Designing an antibody Fv against a DUF951 domain-containing protein from Bacillota

Target sequence: MTSYQLDDIVQLKKPHACGANAWRIIRMGMDIRIKCQSCGHSVLIPRSRFERLLRKVLVPSGSQDGAGE

Starting Fv, numbered sequentially along each chain: VH: EVQLVESGGGLVQPGGSLRLSCVASGLTLDGAAVSWVRQAPGKGLEWVSAIWGEDDEIYYSDSVKGRFTISRDSSMNTLYLQMDSLRVEDTAVYFCARRGRGYSGGGYYDRPGYEYWGQGTLVTVSS VL: QSVVTQPPSVSAAPGQKVTISCSGGSFNIGVTPVSWYQQLPGTAPKLLIYDNKKRPSGIPDRFSGSKSGTSATLDITGLQTGDEADYYCGTKDIRTDSWVFGGGTKLTVL

Predicted structure:
């Protein structure tokens, strides 16, 4: 299973209704809050559901700026 | 009828200040993703600043950061751009733009595209 | 220089098809939807396509968009002289939290 942590930007199996598929994890607990990086709206989902939906980590929280290559 | 109308452009010397306004009618700016976009004469579109997201987060391009301030007055349905320390390269037509909005899952969201545009106001920075 | 690139110009005869490309990266076009804008001379931009391929009300279906990987395209069929304009793609870059436009493509109908 893909590991993940606070402030990671992740991709899920389905995009947001706005069309983007990039979510920042902004809160972790019994539930995970994720914020759409295109429109800025967030949703709260159970951790188990988040883990089933998680496809991959796009931008790890520890990565440096500007390294899009 | 839906309309965005910019005003406040004009001729100013380098180092000067201007405040742009964008008044909306027939649509609401509050809660929607809004931007200032500029276009220098003969050049392409350049995004300048935005307010978006559920927390009304504010963003600036690197070219204006620290010099320009975006704000929104929801009661006046008006978007502002305070421009300080103006430079010759800030010369452009400044457009106000708002994203379209969709409805899904019992709530509104910002569509990924600027559907509404004003006709622009010209800012000229010259000695 | 824009992090999202477009050819500076394209041309085709009336009635023909033209394709305008928009090339970006994994932190913009790869993960955020693309929109396309038409700007007729002396006018404000007009939204043609949002969410990669959706048309707002009033945009004819001879304008179509698509996205694959980190690239997007705008196809215009049945070219008319009134289609002469500058065309821009736009999307959000998630590393810089900025909106970005491509450099623009001038379409000439010969």
């Amino acid at each position: 299973m893909t590991s993940y942590q606070l402030d990671d930007i992740v991709q899920l199996k389905k995009p947001h209704a706005c069309g983007a598929n990039a979510w920042r994890i902004i809160r972790m607990g019994m539930d995970i809050r994720i914020k759409c990086q295109s429109c800025g709206h967030s949703v709260l989902i159970p951790r188990s559901r988040f883990e089933r939906l998680l496809r991959k980590v796009l931008v790890p929280s520890g990565s440096q700026d500007g390294a899009g290559e | 009828e839906v309309q965005l109308v910019e005003s406040g452009g004009g001729l100013v010397q380098p180092g000067g200040s201007l405040r742009l306004s964008c008044v909306a009618s027939g649509l609401t700016l509050d809660g929607a993703a809004v931007s200032w976009v500029r276009q220098a004469p003969g050049k392409g579109l350049e995004w300048v600043s935005a307010i978006w997201g559920e927390d009304d987060e504010i963003y600036y391009s690197d070219s204006v950061k620290g010099r320009f301030t975006i704000s929104r007055d929801s009661s006046m349905n008006t978007l502002y751009l305070q421009m300080d320390s103006l430079r010759v390269e800030d010369t452009a037509v400044y457009f106000c733009a708002r994203r379209g909005r969709g409805y899904s899952g019992g709530g509104y969201y910002d569509r990924p595209g600027y559907e509404y545009w004003g006709q622009g106001t010209l800012v000229t920075v010259s000695s | 220089q824009s992090v999202v690139t477009q050819p500076p110009s394209v041309s085709a005869a009336p009635g023909q098809k033209v394709t305008i490309s928009c090339s970006g990266g994994s932190f913009n076009i790869g993960v955020t939807p693309v929109s396309w804008y038409q700007q007729l001379p002396g006018t404000a931009p007009k939204l043609l396509i949002y969410d990669n391929k959706k048309r707002p009300s009033g945009i004819p279906d001879r304008f179509s968009g698509s996205k694959s990987g980190t690239s997007a395209t705008l196809d215009i069929t049945g070219l008319q002289t009134g289609d002469e304009a500058d065309y821009y793609c736009g999307t959000k870059d998630i590393r810089t939290d900025s909106w970005v436009f491509g450099g623009g493509t001038k379409l000439t109908v010969l």

Every structure and binding outcome here came from a computed prediction of the interface, and none was measured.

1. Heavy Y108→T with light P33→I and R95→Q was predicted to be on par with the starting design. These replacements removed an aromatic ring from CDR-H3, a rigid proline from CDR-L1 and a positive charge from CDR-L3. Neither antibody could be placed reliably on the target, so there were no contacts to compare, and the start remained the running best.

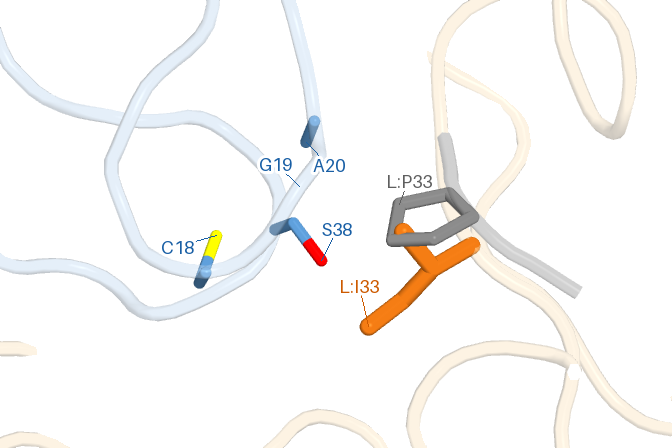
Light P33→I near target C18, G19, A20 and S38, with the old side chain gray, the new one orange and target residues blue. The close-ups each come from a single predicted structure, whose polar contacts are dashed; the text counts only contacts that most of the models share.

2. With heavy G53→L and light D51→A, predicted binding stayed put. CDR-H2 traded a flexible glycine for a bulky hydrophobic residue, and CDR-L2 lost a carboxylate. The binding mode remained uncertain, and neither replacement was kept.

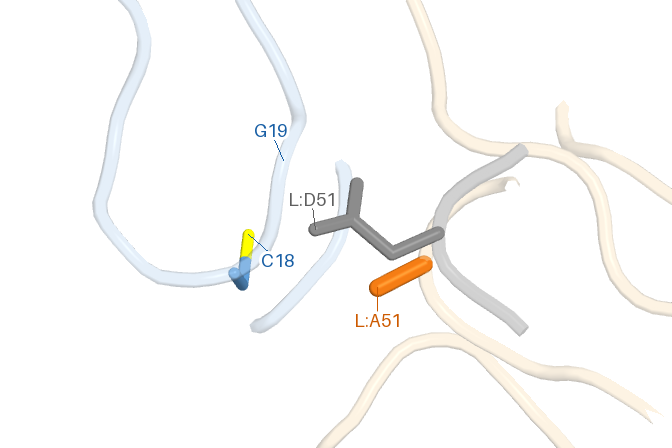
Light D51→A beside target C18 and G19.

3. Incorporating heavy G53→L and light I94→Q reduced predicted affinity. The heavy replacement had also appeared in the neutral candidate 2, which cast suspicion on exchanging a hydrophobic CDR-L3 side chain for a polar amide. Without a dependable structure that was only an inference, and the pair was dropped.

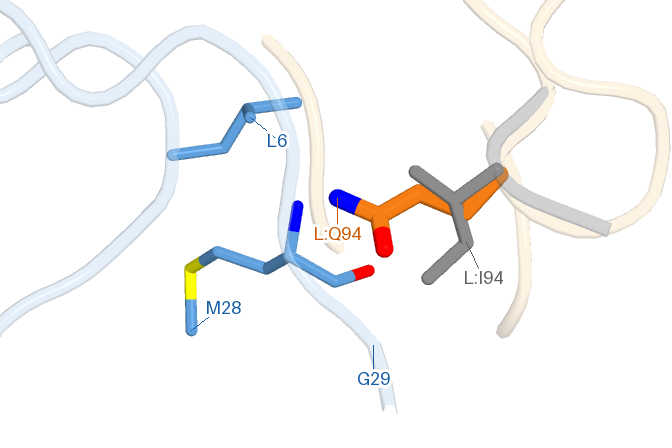
Light I94→Q with target L6, M28 and G29, the old binder laid onto the new pose.

4. Light P33→A alone: modelled binding improved over the running best. The antibody now took up a well-defined position, in which the backbone of this CDR-L1 alanine hydrogen-bonded to target S38. Proline restricts the backbone and has no amide hydrogen, so removing it plausibly allowed that bond. Isoleucine had not helped in candidate 1, albeit alongside other changes, so small size may have mattered too. This candidate became the running best.

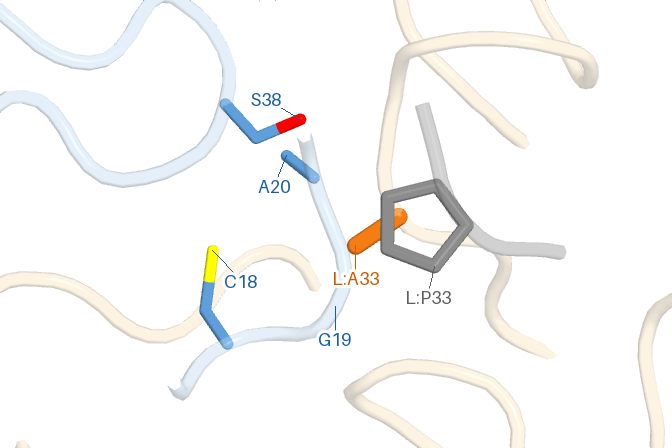
Light P33→A among target C18, G19, A20 and S38.

5. On this prediction, heavy I58→T with light V31→I and A33→P made binding weaker. Light V31 had shared a main-chain hydrogen bond with target N21 and rested against target A22 and L58, while heavy I58 in CDR-H2 had no consistent contact. The candidate could no longer be placed with confidence and was set aside. Restoring the proline undid the previous step and was the likeliest cause, though the other replacements may have contributed.

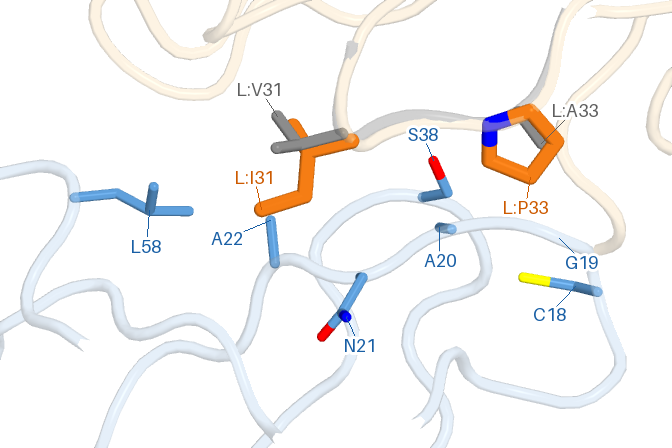
Light V31→I and A33→P laid onto the earlier design's pose, near target N21, A22, S38 and L58.

6. Heavy R99→S and light R95→Q sent computed binding down versus the running best. Heavy R99 in CDR-H3 had hydrogen-bonded to the backbone of target S38, whereas light R95 had only grazed target Q64. Serine may have been too short to reach the target, but the candidate gave no trustworthy structure to check, and the two effects could not be separated. Neither was kept.

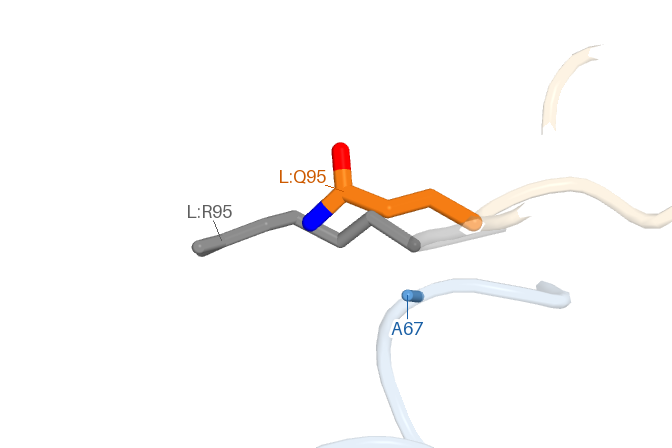
Light R95→Q with target A67.

7. Heavy D110→L with light T32→V and D97→W gave a poorer predicted binder than the running best. Heavy D110 had only brushed target C39, as light T32 had target A20 and S38. Light D97 in CDR-L3 had more to lose: a salt bridge with target R24 and a hydrogen bond to target Q64. A bulky, neutral tryptophan cannot supply that charge pairing, making it the leading suspect. The new binding mode was unresolved, and the candidate was dropped.

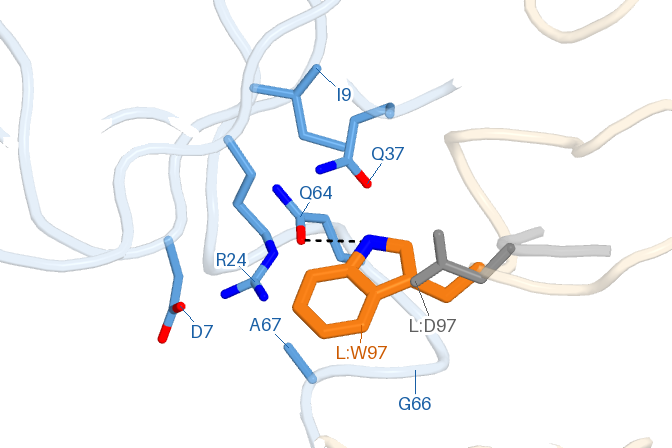
Light D97→W near target D7, I9, R24, Q37 and Q64.

8. When heavy E54→D was made alone, expected binding stayed about where it was. The CDR-H2 glutamate had made no lasting contact. The shorter aspartate lay against target H41, formed a main-chain hydrogen bond with target G40 and bonded to the backbone of target S42. These contacts brought no clear gain, perhaps because polar groups must give up water to form them, and the glutamate stayed.

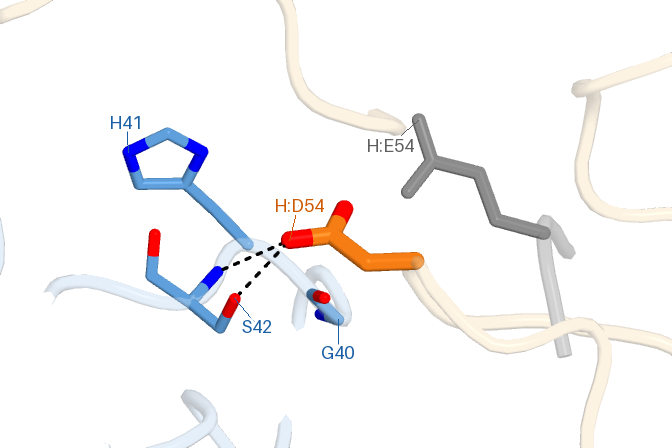
Heavy E54→D alongside target G40, H41 and S42.

9. Introducing light I94→R cut predicted affinity sharply. The isoleucine had nestled against a hydrophobic patch of target I9, A22, L58 and V59, with its backbone hydrogen-bonded to target Q64. With arginine, no reliable arrangement emerged. A long, charged side chain probably could not be buried on that patch, a reading that also fitted the decline with polar glutamine in candidate 3. Isoleucine was retained.

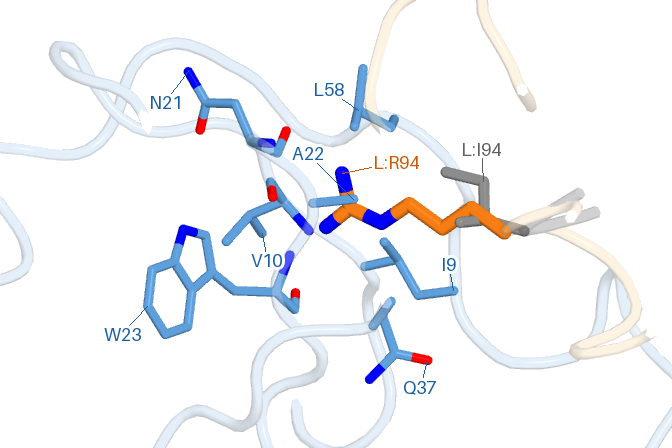
Light I94→R laid onto the earlier design's pose, among target I9, A22, Q37 and L58.

10. Heavy D110→N with light D51→G and R95→K: modelled binding improved greatly over the running best. Heavy N110 turned a glancing contact with target C39 into a main-chain hydrogen bond. Light K95 bonded to the backbone of target S63 and paired main chain to main chain with target D65, where arginine had only skimmed target Q64. Light D51 had leaned on target C18, while glycine barely reached target C18 and G19.

Elsewhere, heavy P112 settled against target C18, light A33 met target G19, and light K54 bonded to the backbone of target A17. Removing two carboxylates may have let this target loop sit closer, but no single replacement could be credited. All three were carried forward in the new running best.

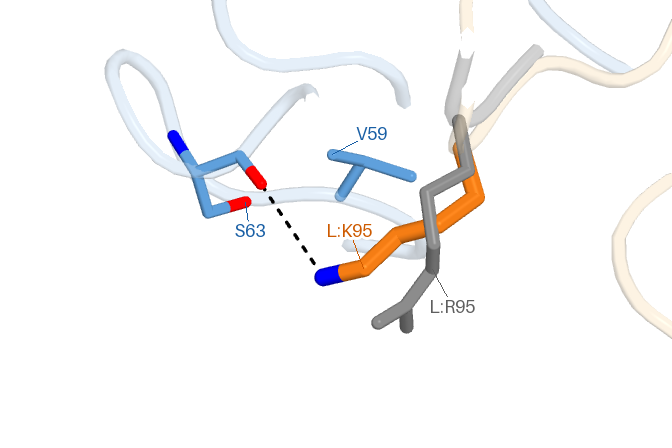
Light R95→K near target V59 and S63.

11. By this prediction, heavy E54→D and R99→M with light K92→R made binding little different. Heavy D54 again engaged target G40, H41 and S42, and light R92 in CDR-L3 preserved the lysine's hydrogen bonds to target Q37. Heavy M99 gave up the arginine's bond to the target S38 backbone, while heavy W52 gained one there, and heavy N110 rearranged its hold on target C39. Gains and losses may have cancelled, and the running best was unchanged.

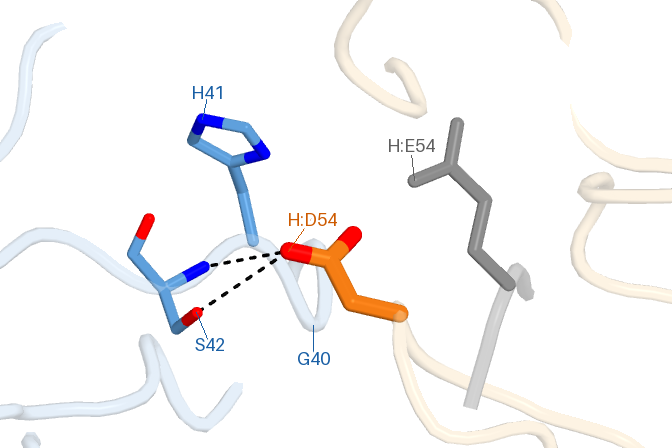
Heavy E54→D with target G40, H41 and S42, the old binder laid onto the new pose.

12. Heavy S104→K and G105→S with light K95→R took computed binding far below the running best. Light R95 kept the main-chain bond with target D65 and added a salt bridge to it, but lost the bond to target S63. Neither new CDR-H3 residue held the target, where heavy S104 had brushed target H41. Heavy Y108 and R111 picked up target A17 and C39 respectively, while heavy N110 lost its bond with target C39 and heavy P112 came away from target C18 and S38. A rearranged CDR-H3 may have outweighed the new salt bridge, and nothing was kept.

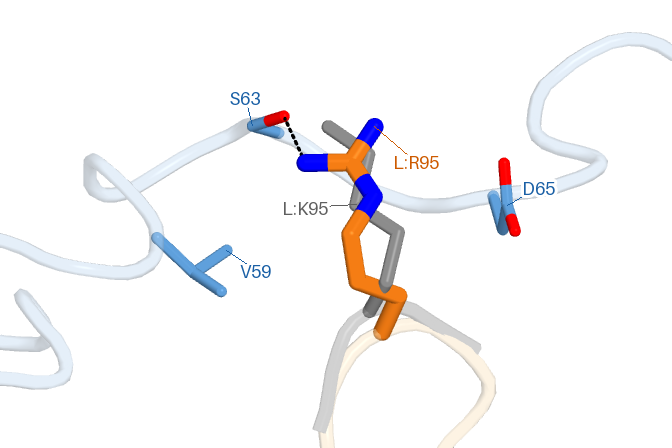
Light K95→R beside target V59, S63 and D65.

13. Heavy P112→A came out roughly level with the running best in predicted binding. The proline ring had sat against target C18 and S38, whereas alanine made only faint contact with S38. That packing was apparently dispensable, so its loss alone probably did not explain candidate 12. Proline stayed.

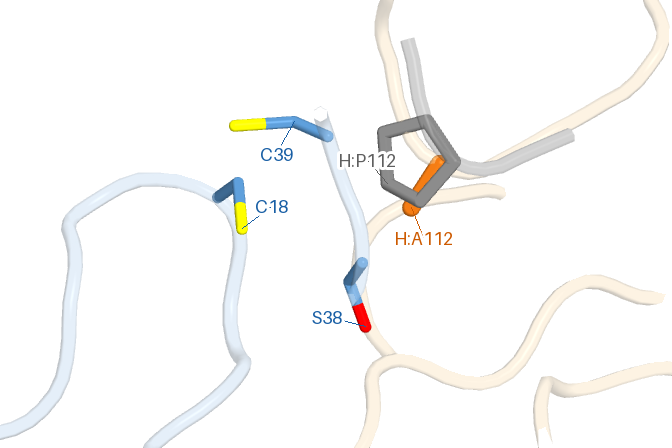
Heavy P112→A next to target C18, S38 and C39.

14. With heavy W52→N, expected binding went down. This CDR-H2 tryptophan had covered target Q37, C39 and G40, while asparagine found no stable contact. The salt bridge between heavy E57 and target K35 also disappeared. The broad indole ring probably both supplied contact surface and helped position its loop, and it was retained.

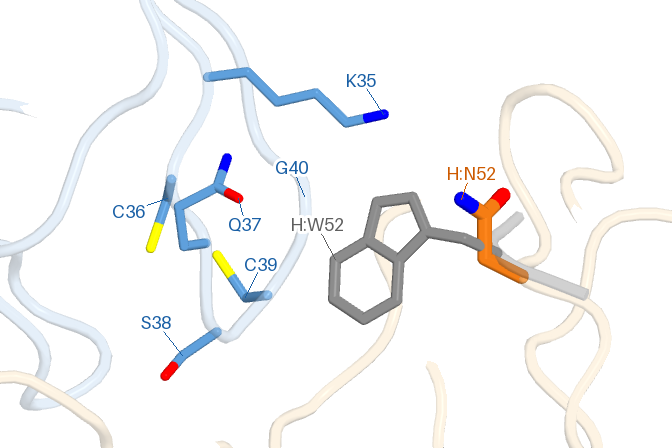
Heavy W52→N along target K35 through G40.

15. Incorporating heavy A32→P and R99→M raised predicted affinity. Methionine exchanged the arginine's bond to the target S38 backbone for packing against target C39, a natural partner for a flexible, nonpolar side chain. Heavy N110 and P112 also closed against C39, and N110 now bonded to its backbone through the side chain. Heavy position 32 in CDR-H1 made no steady contact before or after, though proline may have stiffened that loop. Since methionine had also been in the neutral candidate 11, the credit stayed with the pair, which entered the running best.

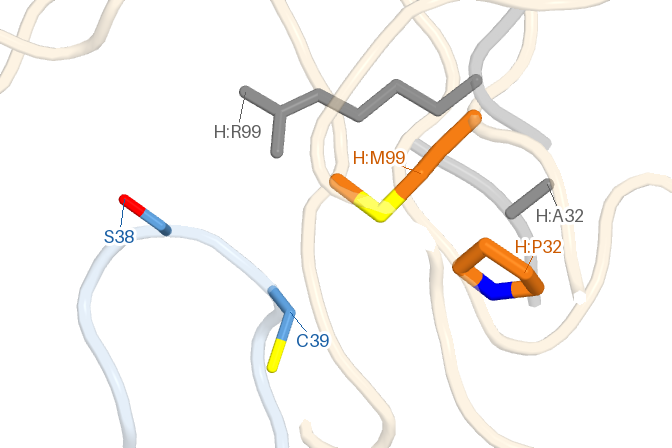
Heavy R99→M and A32→P with target S38 and C39.

16. Heavy T28→S and E54→D with light K92→R: modelled binding held steady versus the running best. Heavy position 28 in CDR-H1 stayed out of contact. Heavy E54 by now hydrogen-bonded to target S42, and aspartate instead engaged target G40, H41 and the S42 backbone. Light R92 lost the lysine's bond to target Q37, while heavy W52 traded packing against target C39 for bonds to target K35 and S38. The exchange looked roughly even and was not adopted.

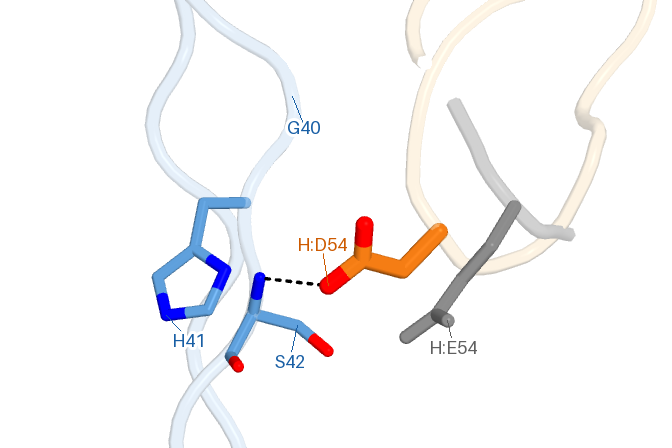
Heavy E54→D facing target G40, H41 and S42.

17. On this prediction, heavy W52→V, E57→Y and P112→R made binding much weaker. The tryptophan had spanned target K35, Q37, C39 and G40, the glutamate had paired with target K35, and the proline had lain against target C18, S38 and C39. None of their successors held a contact, and the antibody shifted. Heavy R111 reached target C39, but heavy N110 let go of it and light A33 left target G19. Losing the tryptophan probably contributed, as in candidate 14, and the candidate was dropped.

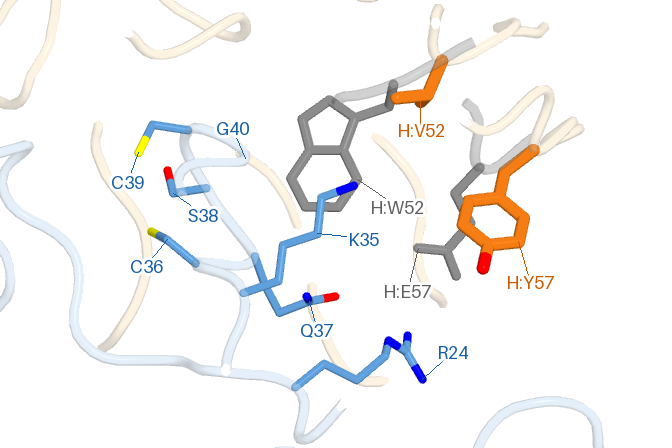
Heavy W52→V and E57→Y near target R24 and K35 through G40.

The best design overall was candidate 15, predicted to bind far better than the start. It carried heavy A32→P, R99→M and D110→N, and light P33→A, D51→G and R95→K.

Final sequence: VH: EVQLVESGGGLVQPGGSLRLSCVASGLTLDGPAVSWVRQAPGKGLEWVSAIWGEDDEIYYSDSVKGRFTISRDSSMNTLYLQMDSLRVEDTAVYFCARMGRGYSGGGYYNRPGYEYWGQGTLVTVSS VL: QSVVTQPPSVSAAPGQKVTISCSGGSFNIGVTAVSWYQQLPGTAPKLLIYGNKKRPSGIPDRFSGSKSGTSATLDITGLQTGDEADYYCGTKDIKTDSWVFGGGTKLTVL

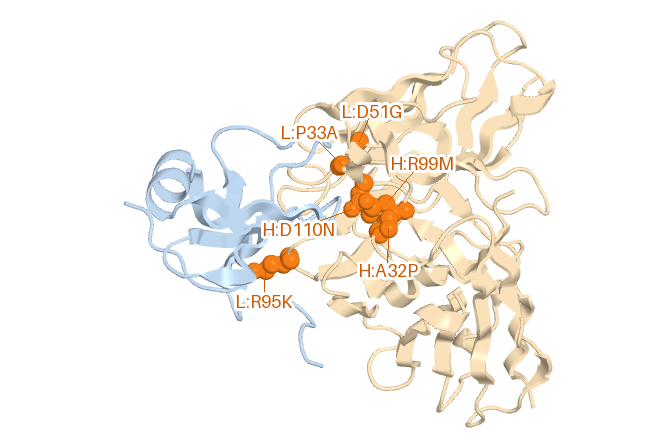
The whole final complex, with the target pale blue, the binder pale orange and side chains that differ from the start as orange spheres.

The predictions favored a binder with hydrophobic anchors on both chains. Light I94 covered target I9, A22, L58 and V59, flanked by light V31 and F27, while the large aromatic heavy W52 lay across target K35 to G40. Single replacements supported both anchors. Around target C39, the preferred design used uncharged heavy M99 and N110, although each arrived with other changes. Near target C18 and G19 it used small residues, light A33 and G51, of which only alanine was tested alone.

Polar contacts completed the predicted interface. Acidic heavy D55 and E57 met target K35, light D97 met target R24, light K92 bonded to target Q37, and light K95 held the backbone of target S63 and D65. Heavy position 54 accepted either acid, and heavy position 112 tolerated alanine.

The predictions disfavored proline at light 33, a charged or probably any polar residue at light 94, and a smaller side chain at heavy 52. Less directly, they argued against removing the charge at light 97 or enlarging heavy S104 and G105. Extra hydrogen bonds or salt bridges alone did not guarantee better predicted binding.